# Side-chain swaps in a minibinder for a YokE-like PH domain

The site on this YokE-like PH domain-containing protein from Lachnospiraceae posed a mixed chemical problem. Aromatic and aliphatic side chains lay among charged residues and exposed backbone, so a binder had to cover greasy surface while leaving polar groups with partners or access to water.

Target sequence: MKVQKILLELKKNNLLDDRDIFTYATIQNAFGGAIEVIRGGVLISVCHEKLYIHRAKLDNSYGECYFEFYVSELQDVKGKAGLFGGRFSFVVNGQRYRFQLPSRANAFVDYFTKK

Starting binder, 94 residues: SLTEEEIEKLARRLAKIVKAYVVEGKISKEEAQRRLREELLKYDDEPYVFFLIELAFASKLKELMKDPEQRKAAEELAGEVRDEIARENDLDLN

Folding the sequences together gives this model.
């Protein structure tokens, strides 16, 4: 599935705005406590002031929404883009979420790490 | 679409291509790039699958190449090919 088709679908569903802030990622640590362990990949997108995390599928589409946060409630946001080692993390409600990012995730990382 | 097993097998093939150049000196840089491009171009419009291939490739490099400097050189070579493919197709995104 082409990237533009995925972007148009996300925008149609109000999961992504015209800034195109999105990435695929894998979770480096399981969400603890009351939520069953999330395995595999996710699609992270930003629409206005909200961040959405959906299940990623092998056909490149997205599935159920795992998490929905206000960007303003993310604490201790860290990110580094890299050729083969992008990373992204933040804290919400005392829980740290860590992700491995694909190569060329610069725009996504810049959104969170630049003022 | 590709299964996880097919992604792993592809990642092993990619890792062997870069090893043939970086470690074994059996092929030129240009030939390694050509072989990598031939394999990776098939997935230039499947961003999640491409990402999973990248992850599996890095894992296979750790398995097949013990020297961190050789792994870095292999990753840079593959990254150059990915950048070339992305430039050819990012015109539709930019």
């Amino acid at each position: 599935m082409k990237v533009q088709k995925i972007l148009l679908e996300l925008k149609k569903n109000n999961l992504l705005d015209d800034r195109d802030i999105f990435t695929y990622a894998t979770i480096q640590n399981a969400f603890g406590g009351a939520i069953e362990v999330i395995r595999g990949g996710v699609l992270i997108s930003v629409c206005h002031e909200k961040l959405y995390i959906h299940r990623a599928k092998l056909d490149n589409s997205y599935g159920e929404c795992y998490f929905e946060f206000y960007v303003s409630e993310l604490q201790d946001v860290k990110g580094k883009a890299g050729l083969f080692g992008g990373r992204f993390s933040f804290v919400v409600n005392g829980q740290r979420y860590r992700f491995q990012l694909p190569s060329r995730a610069n725009a996504f990382v810049d959104y969170f790490t630049k003022k | 679409s590709l299964t996880e097993e097919e992604i792993e097998k592809l990642a092993r093939r990619l890792a062997k291509i870069v090893k043939a150049y970086v470690v074994e000196g059996k092929i030129s840089k240009e030939e390694a790039q050509r072989r990598l491009r031939e394999e990776l171009l098939k997935y230039d419009d499947e961003p999640y699958v491409f990402f999973l291939i990248e992850l599996a490739f890095a894992s296979k490099l750790k398995e097949l190449m013990k020297d961190p400097e050789q792994r870095k050189a292999a990753e840079e070579l593959a990254g150059e090919v990915r950048d070339e493919i992305a430039r050819e197709n990012d015109l539709d995104l930019n």

All structures and changes in binding were computed, and none was checked by experiment. Below, target residues are marked as such, and all others belong to the binder.

In the starting model, helix 3 supplied most of the interface. P47, Y48 and F51 gathered around target Y24, while E54 hydrogen-bonded to target S103. Helix 4 reached target F84, S103 and R104. Each trial was built on the best design so far and compared with it.

## Trial 1: P47→E + E75→I + E76→A

Predicted affinity fell with these swaps. At the start of helix 3, E47 kept proline's contacts with target V3 and Y24 but lost target N60. On helix 4, I75 still lay against target F84, and A76 gave up a faint contact with target L83. The hydrogen bond from Y48 moved from the backbone of target G41 to that of target I38, suggesting a disturbed fit, though no single swap could be blamed.

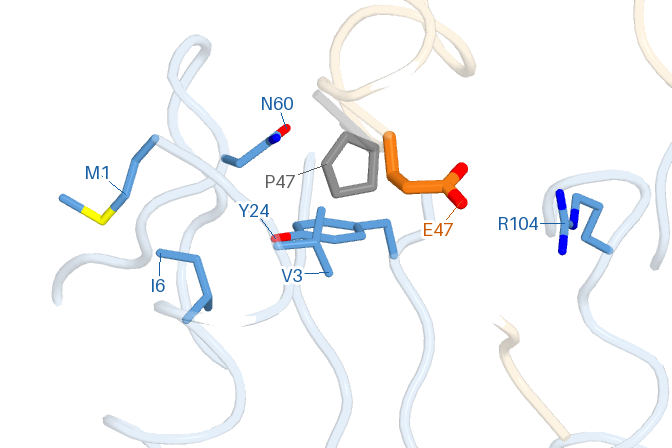
P47→E near target V3, Y24 and N60, with the old side chain gray, the new one orange and target residues blue. Only one of the repeated predictions is pictured each time, with dashes for its possible hydrogen bonds; the text follows the consensus of the predictions, so the two can differ.

## Trial 2: F51→W

Tryptophan at 51 was expected to reduce affinity sharply. F51, on helix 3, had rested on target strand residues Y24, A25, T26, L101 and P102, whereas the variant could not be placed reliably. The larger indole probably did not fit the space that held the phenyl ring.

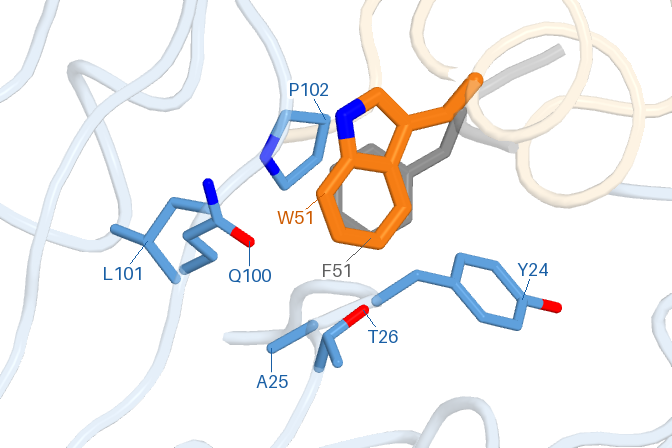
F51→W among target Y24, A25, T26, L101 and P102.

## Trial 3: Y48→L

Leucine at 48 ranked far worse. The tyrosine had contacted target Y24, G41, A56, K57, L58 and N60 and hydrogen-bonded to the backbone of target G41. No dependable binding arrangement emerged with leucine, which removed both ring and hydroxyl and may have left this pocket poorly filled.

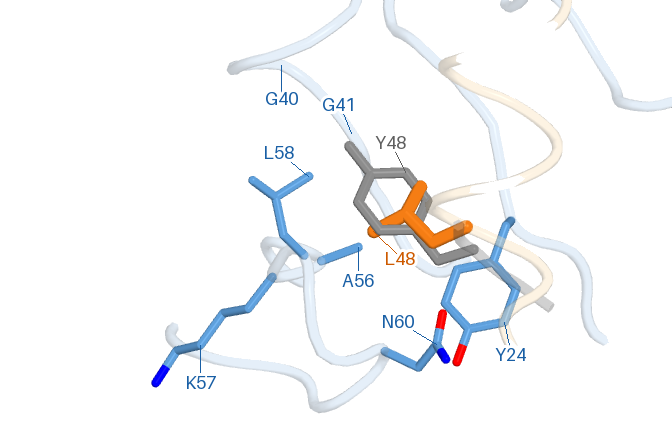
Y48→L among target Y24, G41, A56, K57, L58 and N60.

## Trial 4: R82→L

This swap was expected to enhance affinity and was carried forward. On helix 4, arginine's hydrogen bond to target S103 gave way to leucine packing against target F84, which A58, L61 and A78 now also reached. Enclosing that ring in nonpolar side chains was apparently worth more than the polar contact.

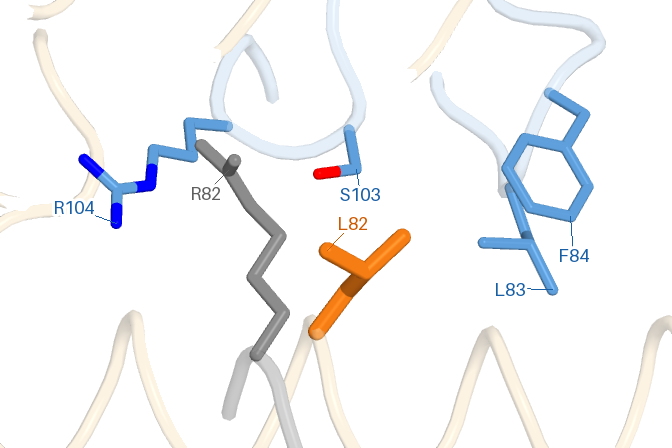
R82→L beside target L83, F84, S103 and R104.

## Trial 5: D45→N + L52→Q + G79→L

The combination was predicted to be harmful. Loop residue 45 and helix 3 residue 52 stayed at the fringe of the interface. L79, on helix 4, gained contact with target L83, but A78 and L82 came away from target F84. Bulk in place of glycine may have held the helix off that ring.

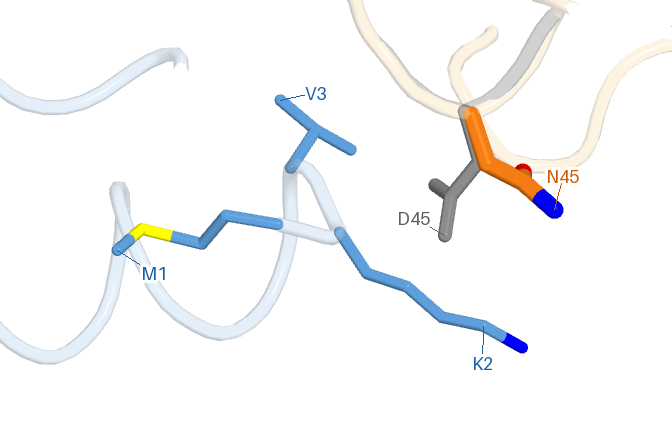
D45→N near target M1, K2 and V3.

## Trial 6: I7→G + L61→A

Predicted affinity fell steeply with this pair. Shortening L61 on helix 3 removed its contact with target F84, and G7 on helix 1 lost a marginal one with target L58. E46 also lost its salt bridge to target K2 and hydrogen bond to target N60. Glycine may additionally have destabilized helix 1, but the swaps were not separated.

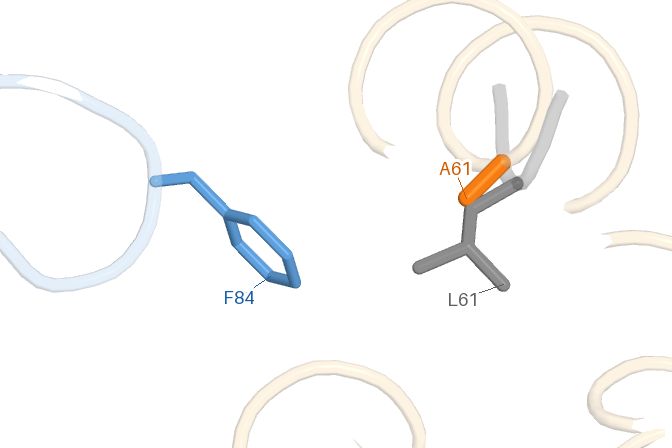
L61→A beside target F84.

## Trial 7: L2→W

Tryptophan at 2 was predicted to be harmless but brought no clear gain and was not kept. Both side chains only grazed target L58 from the N-terminal loop, so the added bulk probably had little to act on.

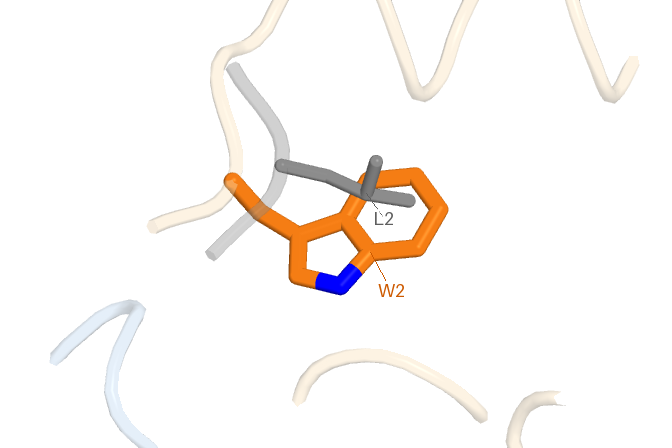
L2→W, with no target residue near enough to be drawn.

## Trial 8: E46→A + L93→D

These loop swaps ranked worse. Alanine could neither form E46's salt bridge with target K2 nor replace its hydrogen bond to target N60, a plausible cost despite new E54 packing against target P102 and S103. Residue 93 had no stable target contact before or after, although an indirect effect remained possible.

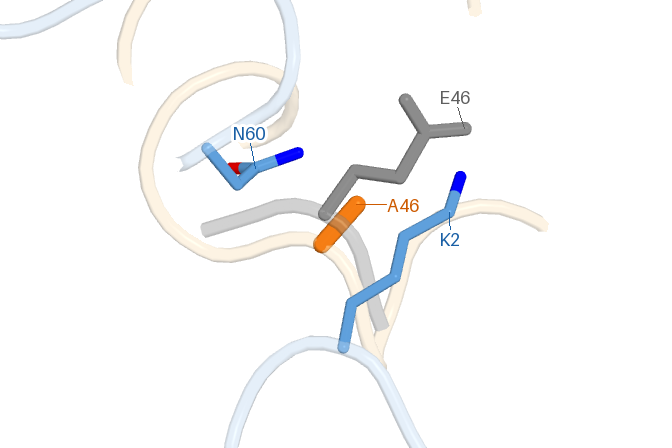
E46→A near target K2 and N60.

## Trial 9: D45→I + Y48→S + A86→W

This set was expected to reduce affinity greatly. The binder shifted, and S48 retained packing only with target Y24, while hydrogen-bonding to the backbone of target N60. I45 lost touch with the target, and E46 lost its bonds to target K2 and N60. W86, on helix 4, met target R104 as alanine had. Removing the ring at 48 was a likely contributor, in line with trial 3.

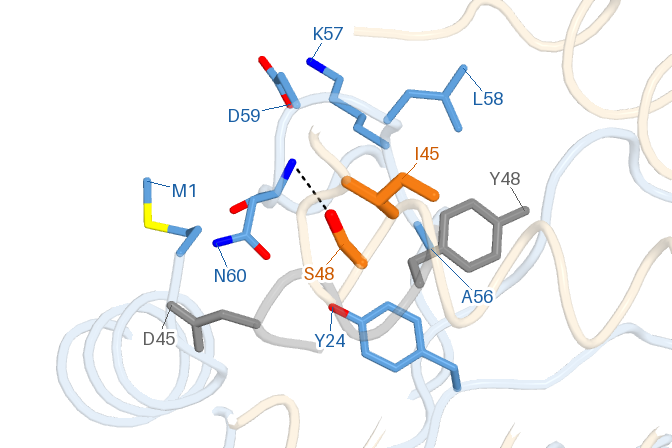
Y48→S + D45→I with target M1, Y24, A56, K57, L58 and N60.

## Trial 10: L2→M + L52→M

Predicted affinity rose, and both methionines were carried forward. Neither made more than a glancing contact, M2 with target L58 and M52 with target T26 and L58. Elsewhere, I7 and V49 settled against target L58 and E54 against target S103, while P47 and Y48 withdrew from target N60. The benefit may have come from this repacking, since the methionines' own contacts did not explain it.

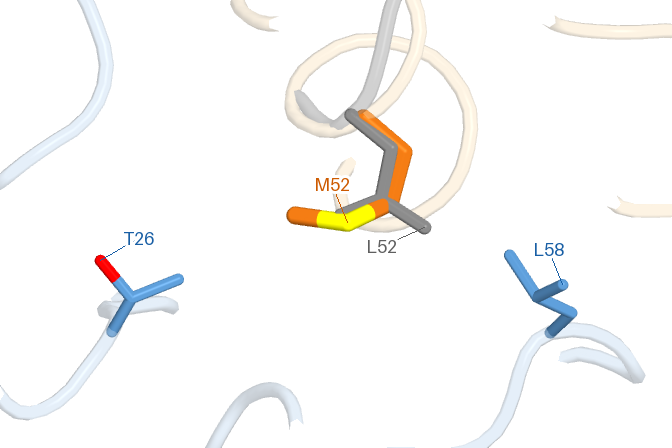
L52→M near target T26 and L58.

## Trial 11: M52→E + D92→M

The pair ranked far worse. E52 pressed against target L58, placing a carboxylate beside a hydrophobic side chain, where shedding water was probably costly. In the C-terminal tail, M92 lost aspartate's slight contact with target Q4. The backbone hydrogen bond between D45 and target V3 also disappeared.

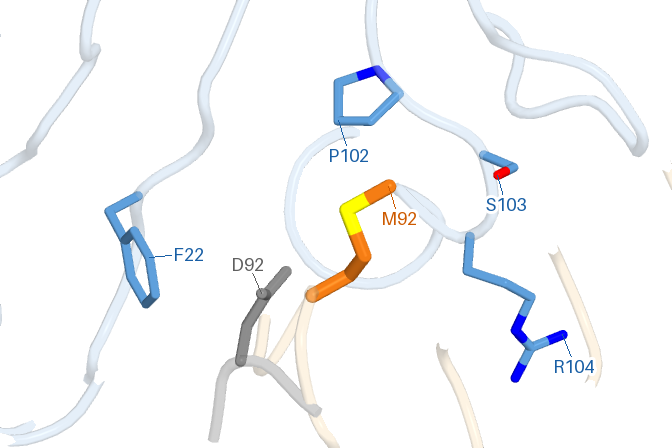
D92→M with target F22, P102, S103 and R104.

## Trial 12: D92→Q

Glutamine at 92 left predicted affinity about level and was not adopted. Only the slight contact with target Q4 was lost. The charge here seemed dispensable, which pointed toward E52 as the problem in trial 11 without proving it.

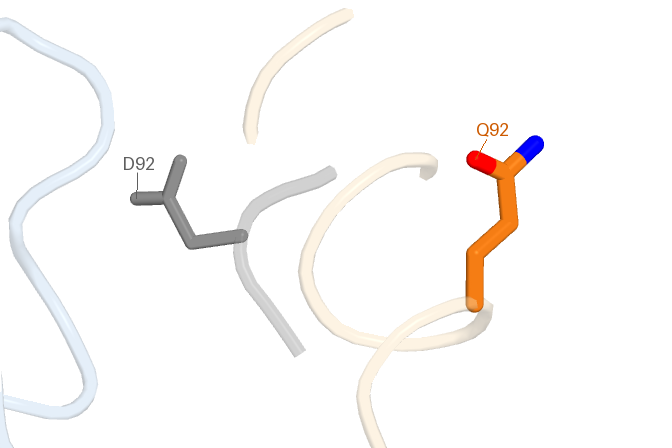
D92→Q, with the old binder laid onto the new pose and no target residue near enough to be drawn.

## Trial 13: P47→F

Phenylalanine at 47 was predicted to be very harmful. Proline had nestled against target V3 and Y24, and the variant gave no trustworthy model of the complex. Proline is compact and often suits the first turn of a helix, either of which could explain why designs with phenylalanine or glutamate here fell behind.

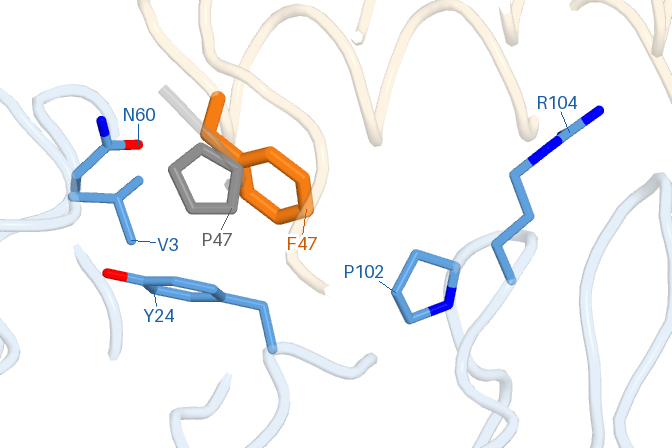
P47→F near target V3, Y24, N60 and P102.

## Trial 14: Y48→T + M52→V + G79→N

These swaps were expected to reduce affinity. In a shifted complex, T48 reached much of the tyrosine's pocket and hydrogen-bonded to target K57 and N60, but lost target G41. V52 and N79 remained peripheral. D83 gained a salt bridge to target R104, while the backbones of D44 and D45 lost bonds to target R104 and V3, respectively. The new polar contacts apparently could not make up for the ring and the loop bonds.

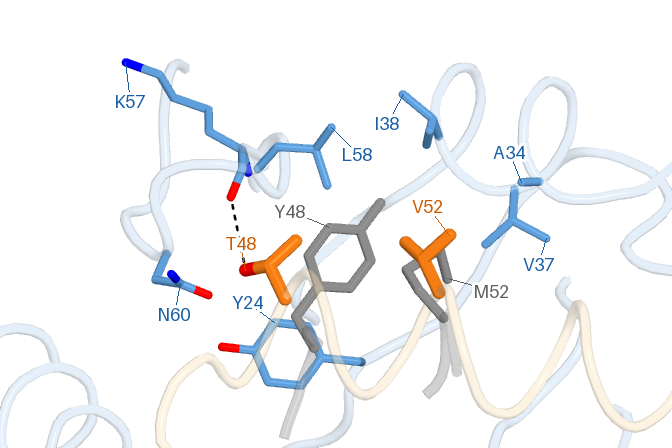
Y48→T + M52→V with target Y24, V37, I38, K57, L58 and N60.

## Trial 15: Y48→D + D92→Q

Predicted affinity fell a long way with this pair. The binder moved, and D48 hydrogen-bonded to the backbone of target L58, D59 and N60, but sat near the like charge of target D59. Q92 only brushed target V3 and R104. Since D92→Q alone had been neutral, lost aromatic packing and repulsion at 48 were the likely causes.

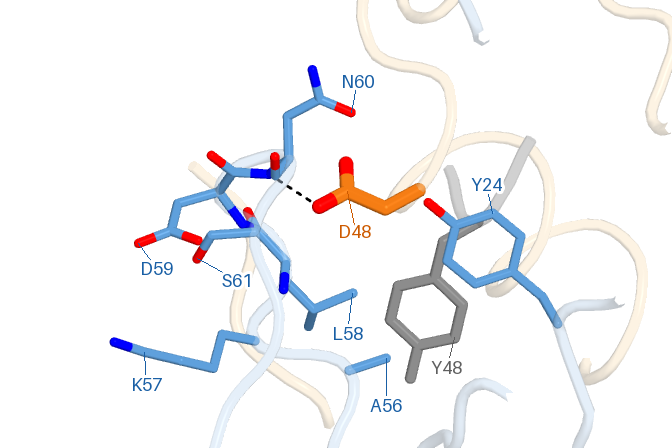
Y48→D among target Y24, L58, D59 and N60.

## Trial 16: D45→V + Y48→F + A58→F

The set was predicted to be helpful and became the best design so far. F48 kept tyrosine's packing partners without the hydrogen bond to target G41, suggesting that the ring mattered more than the hydroxyl. On helix 3, F58 extended alanine's contact with target F84 to target L83 and S103. The binder shifted: V45 bonded through its backbone to target K2 rather than target V3, and D44 formed a salt bridge with target K2. The gain could not be assigned to one swap.

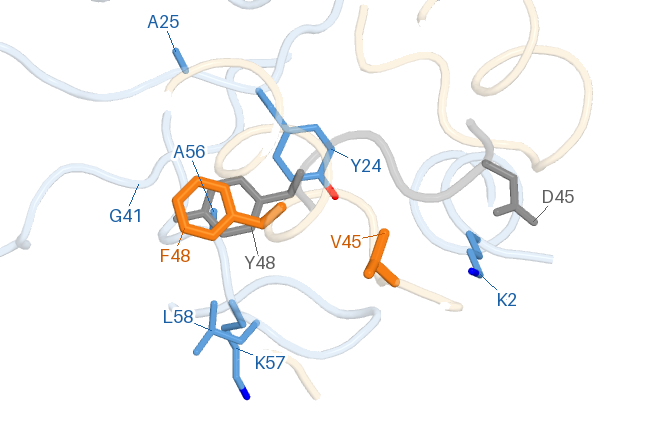
Y48→F + D45→V with target K2, Y24, G41, A56, K57 and L58.

## Trial 17: M52→I + L61→F + L93→A

This variant ranked worse. I52 gained packing against target A34, V37 and I38, and A93 preserved the contacts that L93 had by now made with target Y24 and P102. However, F61 and K62 no longer reached target F84, and E75 left target L83. Uncovering that patch may have outweighed the new contacts.

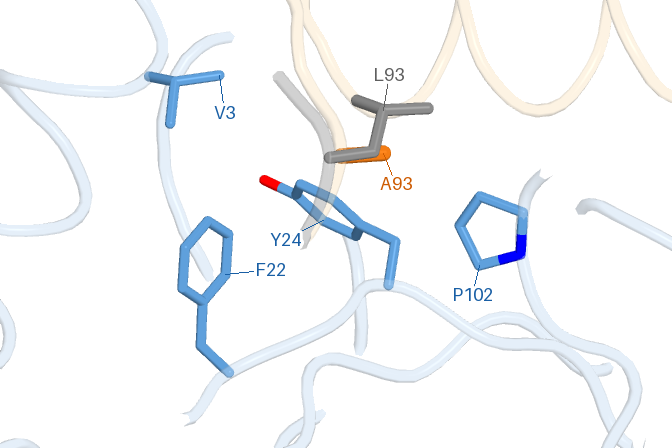
L93→A near target V3, F22, Y24 and P102.

## Trial 18: D83→Y + D90→E + D92→M

Together these swaps were predicted to be harmful. The D90 side chain had hydrogen-bonded to the backbone of target K2, V3 and Q4. The longer glutamate reached target M1 instead, though the main-chain bond to target V3 survived. Y83, on helix 4, still met target R104, and M92 stayed marginal. A poorer fit at 90 could explain the result, as could the departure of L61 and K62 from target F84.

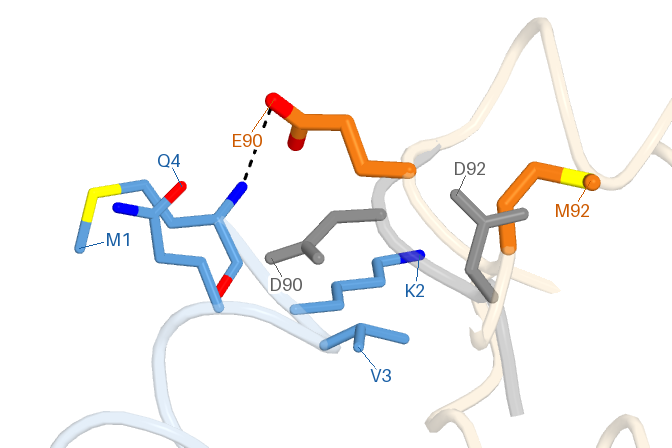
D90→E + D92→M beside target M1, K2, V3 and Q4.

## Trial 19: L61→T + E80→Q + L93→I

Predicted affinity fell with this combination. T61 only skimmed target F84, and Q80, on helix 4, lost a faint contact with target R104. I93 still lay against target Y24 and P102 but lacked the backbone hydrogen bond to target Y24. New contacts from V49, D90 and N94 seemingly did not offset these losses.

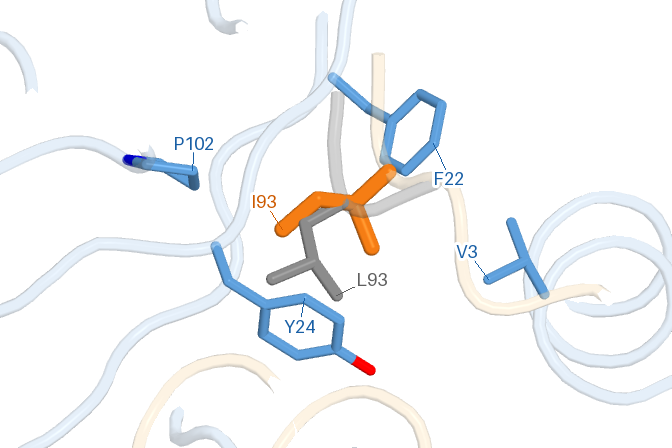
L93→I near target V3, F22, Y24 and P102.

## The best design overall

The design from trial 16 ranked far better than the start, and its interface was predicted with confidence. It carried L2→M + D45→V + Y48→F + L52→M + A58→F + R82→L.

Final sequence: SMTEEEIEKLARRLAKIVKAYVVEGKISKEEAQRRLREELLKYDVEPFVFFMIELAFFSKLKELMKDPEQRKAAEELAGEVLDEIARENDLDLN

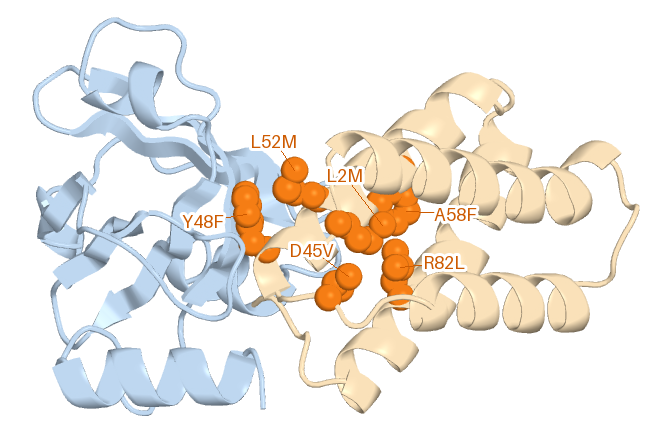
The whole final complex, with the target pale blue, the binder pale orange and side chains that differ from the start as orange spheres.

## What this target wants from a binder

The predictions favored a closely fitted core on helix 3 around target Y24: proline at 47, phenylalanine or tyrosine at 48, and phenylalanine at 51. Bigger rings at 47 or 51 ranked far worse, and every design without a ring at 48 lost ground.

They also favored nonpolar cover for target L83 and F84. Leucine at 82 was the only improvement tested alone, although it was no longer among the final contacts. There, F58, L61, K62 and E75 covered the patch. Every combination that replaced L61 ranked worse.

Around these patches, the preferred model paired polar groups with nearby partners: an acidic loop residue at 44 with target K2, E54 with target S103, the short D90 side chain with the target's N-terminal backbone, and the L93 backbone with target Y24. Methionine was retained at 52, though it was never tested alone, and positions 2 and 92 tolerated the single swaps tried. The predictions argued against a negative charge at 48, probably also at 52, and against gaining peripheral contacts at the price of uncovering target F84.